Student: How does a nanobody grip a largely helical surface where greasy side chains lie beside charged and polar ones? It has to cover the former without stranding the latter away from water. The target is a HEAT repeat domain-containing protein from Pantoea, possibly just one domain of it.

Target sequence: MQNRVLEKLMLLAIDNAPEVRSAAATGFGEANVKSSRIIDALLQLTDDNSASVRAAAAIALGKLSKT

Starting nanobody: QVQLVESGGGLVQAGGSLRLSCAVSGRTSSTADTGWFRQAPGKEREFVATIHSIFEIPLYADSVKGRFTISRDTAKNMVFLQMNSLKIEDTALYYCAVRLASAGPMSSDEKKYAYWGQGTQVTVSS

Co-folded model of the target and the binder:
Amino acid sequence: MQNRVLEKLMLLAIDNAPEVRSAAATGFGEANVKSSRIIDALLQLTDDNSASVRAAAAIALGKLSKT
Amino acid sequence: QVQLVESGGGLVQAGGSLRLSCAVSGRTSSTADTGWFRQAPGKEREFVATIHSIFEIPLYADSVKGRFTISRDTAKNMVFLQMNSLKIEDTALYYCAVRLASAGPMSSDEKKYAYWGQGTQVTVSS
């Protein structure tokens, strides 16, 4: 995955709109980037104030734990 | 739970520089960003800057953009505020504060910050 794509997902993960943060969490899972930074970011998103963001982060973490 | 200790305040001439430090300890796993607020005598406390704990993306108040830089040292759990081109109106008690992810996205709203330090005084003289 190119650095520009990862950087954009990081910006979207802190967006004010919960649907945008949720999409960023899904994107991290689909990109299958297993860096400690992305895993830590998803773990933080499981504490998000939005249920949809927490759910997307949990699913993404599950995808990254496979392999 | 989370403890914050500020340092680096002091007296400096206008146009000068100071670097503030915030040491963050305790249960830091849920901290989403760490930032700085300031309160001048007789004024309400105001947002200065904050930085995301994972992505290191900063947010600045308009009044300090271009003069102040926030940064972090993840290994030491430290957050820094480099203050350049200081003005007399920057004189204030500077507080370090932590926002938890459960409080929502990054924000300049002090009500979103759960833990606070005791503050460090910055005095800018002409």

Tutor: Its loops must match both shape and chemistry. The structures and binding effects here are all computed, with no experimental measurements behind them. Numbering runs sequentially along each chain, without an antibody scheme, and every substitution is in the binder.

Student: Ala32 in CDR1 grazes target Gln44, and Ala101 in CDR3 rests on target Asp47. With A32H/A101R, is predicted binding tightened or loosened?

Tutor: Greatly loosened, by the look of it, and no reliable pose emerges. Arginine could in principle pair with aspartate, but both replacements may be too bulky.

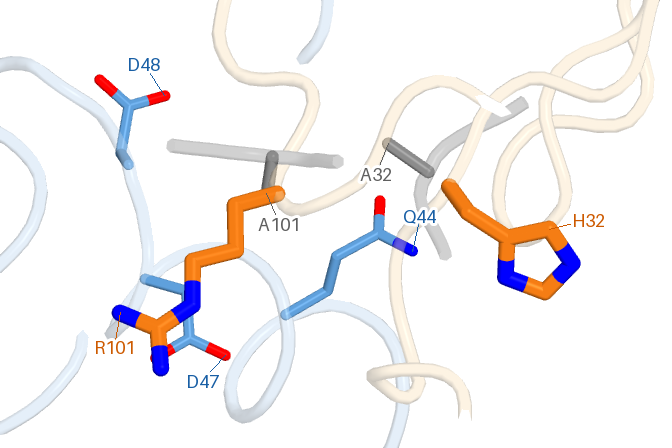
A101R and A32H laid onto the earlier pose near target Gln44, Asp47 and Asp48, with old side chains gray, new ones orange and target residues blue. Throughout, dashed lines are the polar contacts of just the one model drawn; the discussion ignores those that don't recur across predictions.

Student: In CDR2, Ile54 lies against target Asp40 and Ala41, with a backbone hydrogen bond to Arg37, while Ile57 covers target Leu11 and Ile14. CDR3's Ser102 bonds backbone to backbone with target Asp47. Can I54E/I57D/S102L out-bind the working design in the model?

Tutor: No, it falls far short, with no dependable placement. Putting acids against hydrophobic surface and near target Asp40 is probably costly, though the leucine may contribute.

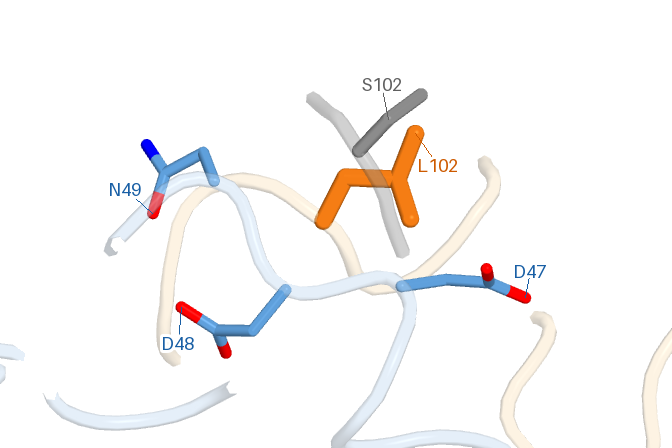
S102L laid onto the earlier pose beside target Asp47, Asp48 and Asn49.

Student: Say what S30G/I54R/A101K is expected to do to the interaction. CDR1's Ser30 brushes target Asp47, where Ala101 sits, and Ile54 meets target Arg37, Asp40 and Ala41.

Tutor: It loosens the predicted interaction sharply, leaving the pose uncertain. Nearby target acids apparently do not guarantee a welcome for long, positive side chains.

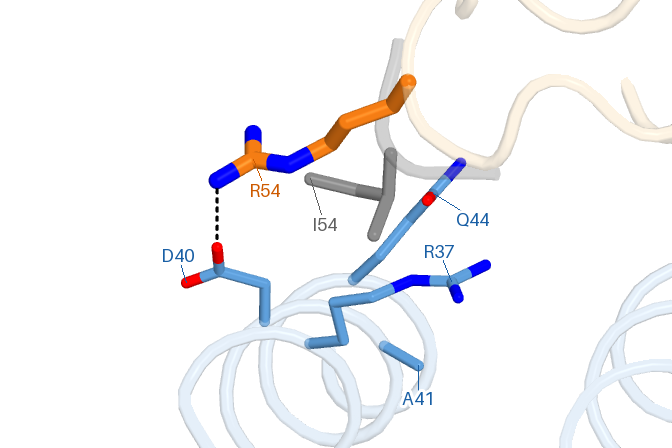
I54R with target Arg37, Asp40, Ala41 and Gln44.

Student: CDR2's Ser53 hydrogen-bonds to target Gln44, and Ser102 has its backbone link to target Asp47. Indicate whether S53L/S102T raises, lowers or preserves predicted binding.

Tutor: It raises it, and this becomes the working design. Leu53 has no lasting target contact, but Thr102 packs against target Asp47, as does Ser30. Ser29 gains a backbone hydrogen bond to target Gln44, which Ala101 now touches too. The loops seem to settle differently, although neither substitution can take the credit alone.

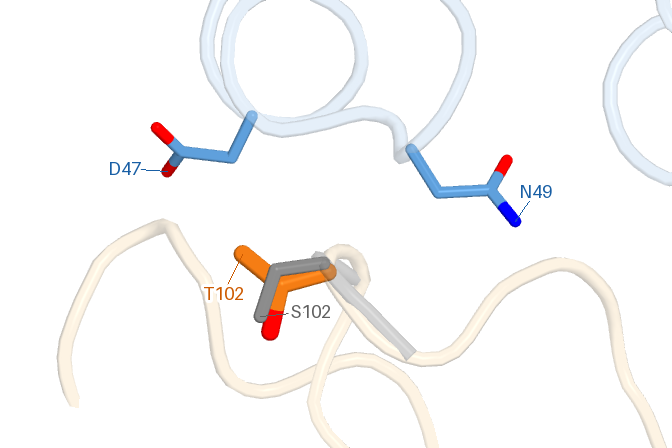
S102T beside target Asp47 and Asn49.

Student: CDR2's Phe55 nestles among target Met10, Ala13, Ile14 and Ala41, and CDR3's Gly104 skims target Asn49. Would F55Y/G104H change predicted binding?

Tutor: Yes, it is much weaker, and the model cannot place it with confidence. Tyrosine may push a hydroxyl into a greasy hollow, or histidine may crowd a turn suited to glycine.

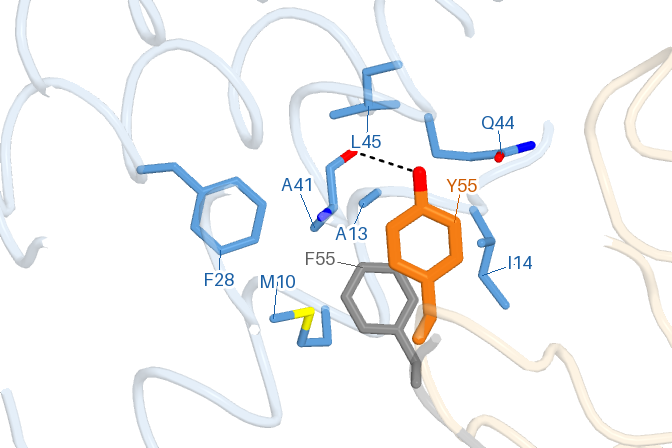
F55Y among target Met10, Ala13, Ile14, Phe28, Ala41, Gln44 and Leu45.

Student: CDR1's Ser29 makes that backbone bond to target Gln44, Ala101 touches target Gln44 and Asp47, and Thr102 leans on the same aspartate. Does S29G/A101S/T102A tighten or loosen modelled binding?

Tutor: It appears to loosen it severely, with no trustworthy pose. Added flexibility and lost packing are plausible causes, so small residues are not automatically safe.

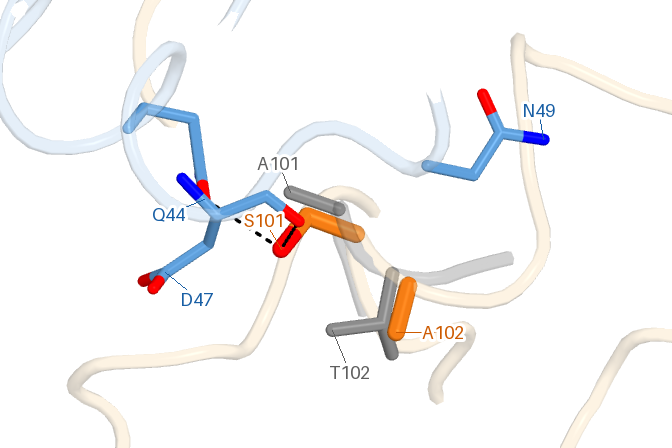
A101S and T102A near target Gln44, Asp47 and Asn49.

Student: Ile54 now contacts target Arg37, Asp40, Ala41 and Gln44. Ile57 covers target Leu11 and Ile14, and CDR3's Pro105 rests on target Asn16. Can I54Y/I57M/P105T out-bind the working design?

Tutor: No, it is predicted to fall well short, without a settled pose. Perhaps compact, branched isoleucines fit where a ring or flexible chain does not, though the proline's loss clouds that inference.

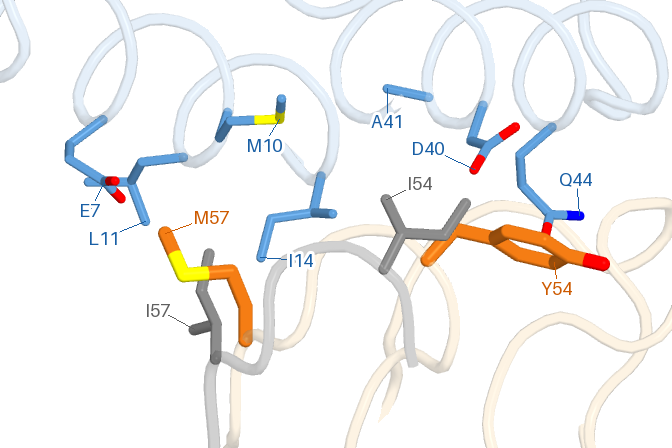
I54Y and I57M with target Glu7, Met10, Leu11, Ile14, Asp40, Ala41 and Gln44.

Student: Ser30 packs against target Asp47, Phe55 against target Met10, Ala13, Ile14 and Ala41, and Ile57 against target Leu11 and Ile14. What does S30T/F55L/I57V do to the interaction?

Tutor: It loosens it in the prediction, so the working design stays. Thr30 and Val57 keep their partners, and Pro105 picks up target Arg21. Leu55 makes a backbone bond to target Arg37 but packs only against Met10, suggesting that it underfills the ring's space.

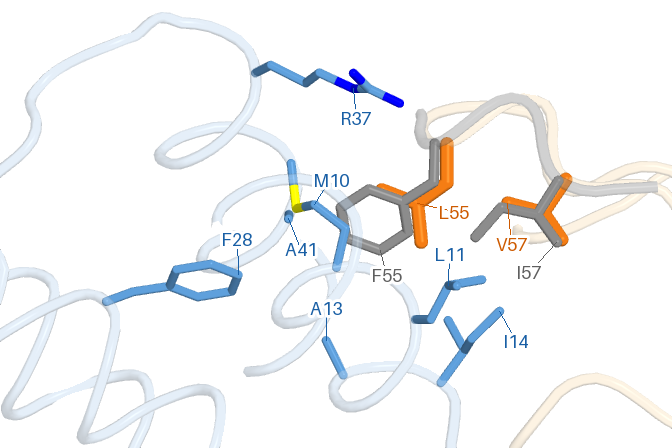
F55L and I57V with target Met10, Leu11, Ala13, Ile14, Phe28, Arg37 and Ala41.

Student: Ser29 has its backbone bond to target Gln44, Pro105 sits on target Asn16, and CDR3's Ser108 has no regular partner. Does S29N/P105G/S108P raise, lower or preserve computed binding?

Tutor: It raises it, and all three carry forward. Asn29 only grazes target Gln44, Gly105 lightly meets target Ile14, Asp15 and Arg21, and Pro108 stays clear. Ile54 and Phe55 gain packing on target Arg37, and Ile57 on target Met10. Meanwhile Ser30 and Ala101 lose their packing on target Asp47, and His52 its hydrogen bond to target Gln44. Changing where CDR3 is flexible may let CDR2 seat better.

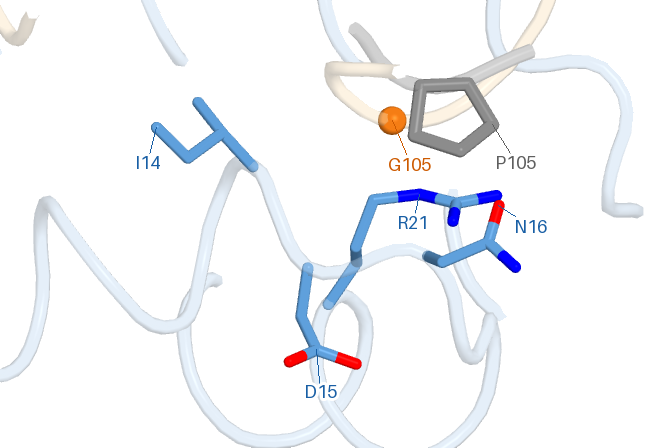
P105G near target Ile14, Asp15, Asn16 and Arg21.

Student: CDR1's Asp33 and CDR3's Arg99 make no persistent target contact, while Ala103 has a backbone hydrogen bond to target Asn49. Would D33S/R99L/A103G bind any differently?

Tutor: Yes, far more weakly in the model. None of the new residues holds the target. His52 bonds to target Gln44 and Thr102 to target Asn49, but Ile54, Phe55 and Ile57 lose packing on target Arg37, Phe28 and Met10, respectively. Altered loop support could explain such distant effects.

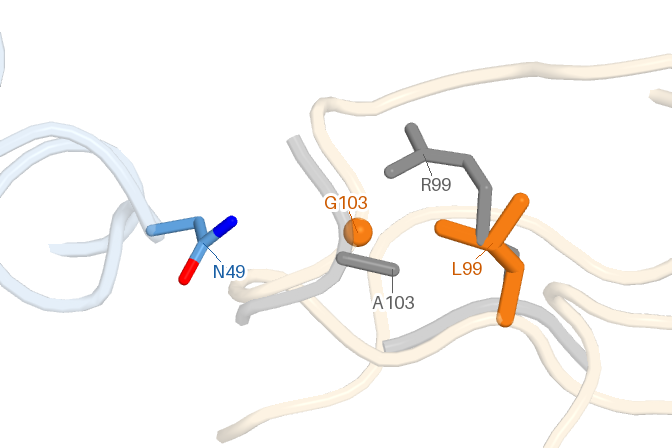
A103G and R99L, shown with target Asn49.

Student: CDR1's Thr31 bonds through its backbone to target Gln44, Ala32 just reaches that glutamine, and Arg99 has no steady partner. With T31V/A32T/R99L, is predicted binding tightened or loosened?

Tutor: Tightened, it seems, giving a new working design. Val31 keeps the backbone bond, which needs no side-chain hydroxyl, and the larger Thr32 packs against target Gln44. Ala101 regains target Asp47, Thr102 gains a backbone bond to target Asn49, and Phe55 trades packing on target Arg37 for a backbone bond. Leu99 stays out of contact, and evidently R99L is tolerable in this company.

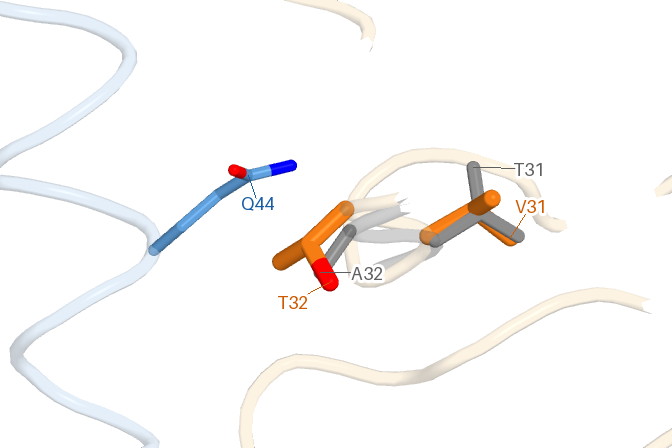
T31V and A32T beside target Gln44.

Student: Val31 bonds to target Gln44, Ile54 spans target Arg37, Asp40, Ala41 and Gln44, and Gly105 skims target Ile14, Asp15 and Arg21. Is V31S/I54D/G105Y predicted to out-bind the working design?

Tutor: No, it trails badly and has no convincing pose. Aspartate probably sacrifices isoleucine's packing while facing target Asp40, and tyrosine may not fit the glycine's space.

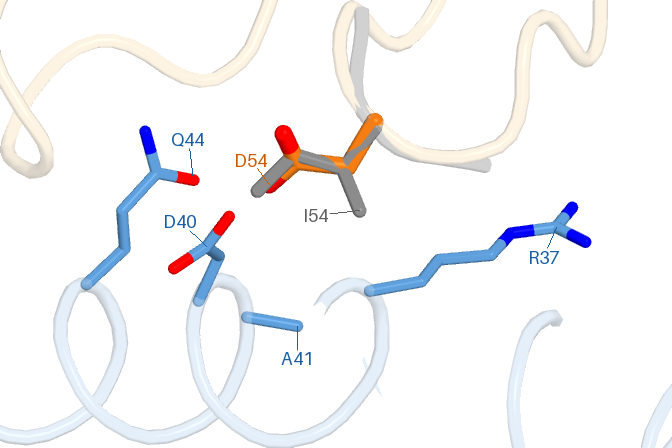
I54D laid onto the earlier pose among target Arg37, Asp40, Ala41 and Gln44.

Student: Thr32 presses on target Gln44, Ala101 on target Gln44 and Asp47, and Gly104 now has a backbone bond to target Arg21. Say what T32Y/A101Q/G104D does to the modelled interaction.

Tutor: It loosens it drastically, and the placement becomes unreliable. All three add bulk close to the target, which may outweigh any attraction between the new aspartate and target Arg21.

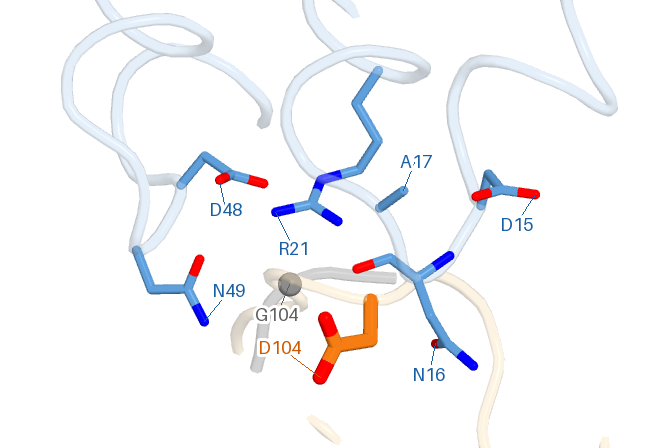
G104D laid onto the earlier pose near target Asp15, Asn16, Ala17, Arg21, Asp48 and Asn49.

Student: Ser30 brushes target Gln44. Phe55 contacts target Met10, Ala13, Ile14, Phe28 and Ala41, with a backbone bond to Arg37. Does S30A/F55I raise, lower or preserve predicted binding?

Tutor: It lowers it steeply, with no well-defined pose. Since Ser30 contributes little contact, the likelier cause is that isoleucine, though hydrophobic, lacks the ring's shape and reach.

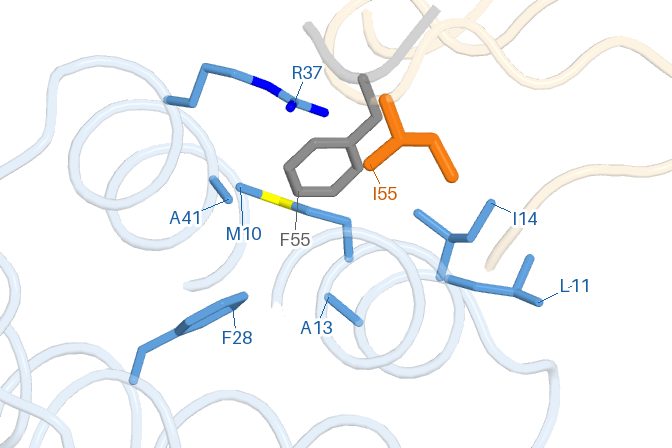
F55I among target Met10, Leu11, Ala13, Ile14, Phe28, Arg37 and Ala41.

Student: Ser30 and Phe55 have those same contacts, and CDR3's Met106 both packs against target Ile14 and bonds to it backbone to backbone. Would S30V/F55L/M106Q bind differently?

Tutor: Yes, the prediction is much weaker. Gln106 keeps both interactions, but Val30 is out of contact and Leu55 retains only target Met10 and Ala41. Hydrogen bonds appear from His52 to target Gln44 and Lys112 to target Asn16, yet Asn29 and Ala101 lose their hold on target Gln44, and Ala103 its bond to target Asn49. Again, leucine seems too small for the hollow.

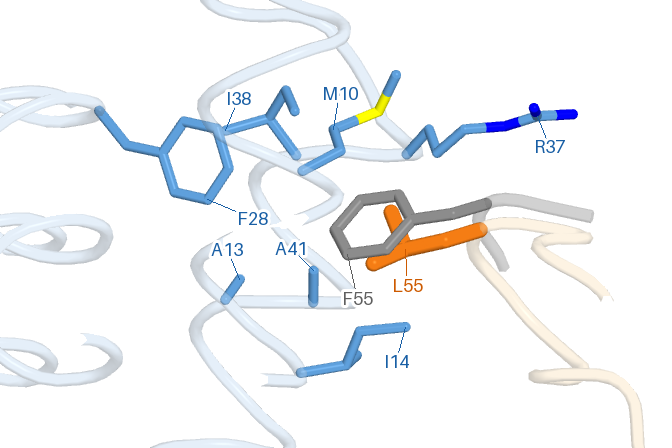
F55L among target Met10, Ala13, Ile14, Phe28, Arg37, Ile38 and Ala41.

Student: Asn29 and Thr102 make backbone bonds to target Gln44 and Asn49, respectively, and Ile57 covers target Met10, Leu11 and Ile14. Does N29S/I57Y/T102N tighten or loosen computed binding?

Tutor: It loosens it greatly, by the look of it. Asn102 keeps its bond, but Ser29 disengages and Tyr57 misses target Met10. Phe55 loses target Phe28, Ala101 loses target Asp47, and Ala103 its bond to target Asn49. The larger ring may shift the whole fit.

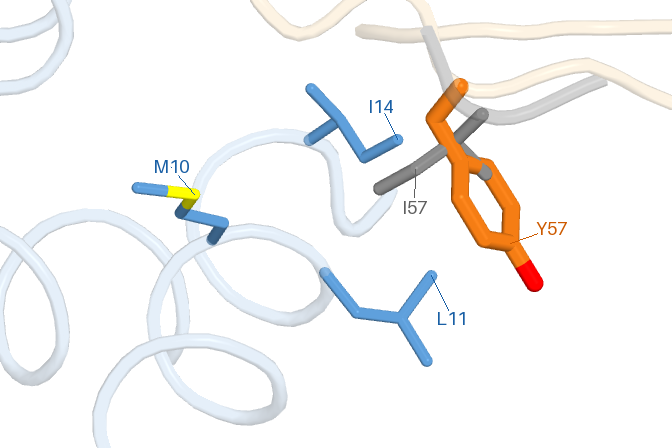
I57Y with target Met10, Leu11 and Ile14.

Student: Which design comes out best overall?

Tutor: The one carrying S29N/T31V/A32T/S53L/R99L/S102T/P105G/S108P. Its interface is modelled with confidence, and its predicted binding is far better than the start's.

Final sequence: QVQLVESGGGLVQAGGSLRLSCAVSGRTNSVTDTGWFRQAPGKEREFVATIHLIFEIPLYADSVKGRFTISRDTAKNMVFLQMNSLKIEDTALYYCAVLLATAGGMSPDEKKYAYWGQGTQVTVSS

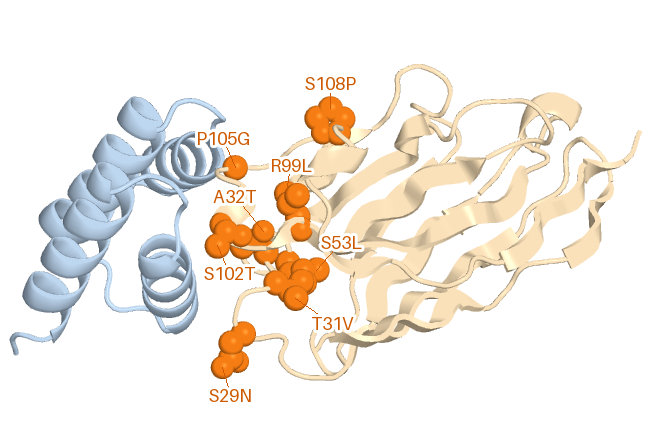
The whole final complex, with the target pale blue, the binder pale orange and side chains that differ from the start as orange spheres.

Student: So what does this target want from a binder?

Tutor: The predictions favor a hydrophobic CDR2. Phe55 fills the hollow lined by target Met10, Ala13, Ile14, Phe28 and Ala41. Beside it, Ile54 lies along target Arg37 to Gln44, while Ile57 and His52 help cover target Ile14.

Around that core, they favor modest side chains and backbone hydrogen bonds. Asn29, Val31 and Thr32 surround target Gln44, Ala101 fits against target Gln44 and Asp47, and Thr102 and Ala103 bond to target Asn49. Gly104 bonds to target Arg21, Gly105 may help the loop bend, and Met106 holds target Ile14.

They disfavor replacing Phe55 or either isoleucine, especially putting charge at 54 or 57, and adding bulk at 101 or 104. Because substitutions always come in groups, these preferences remain inferences.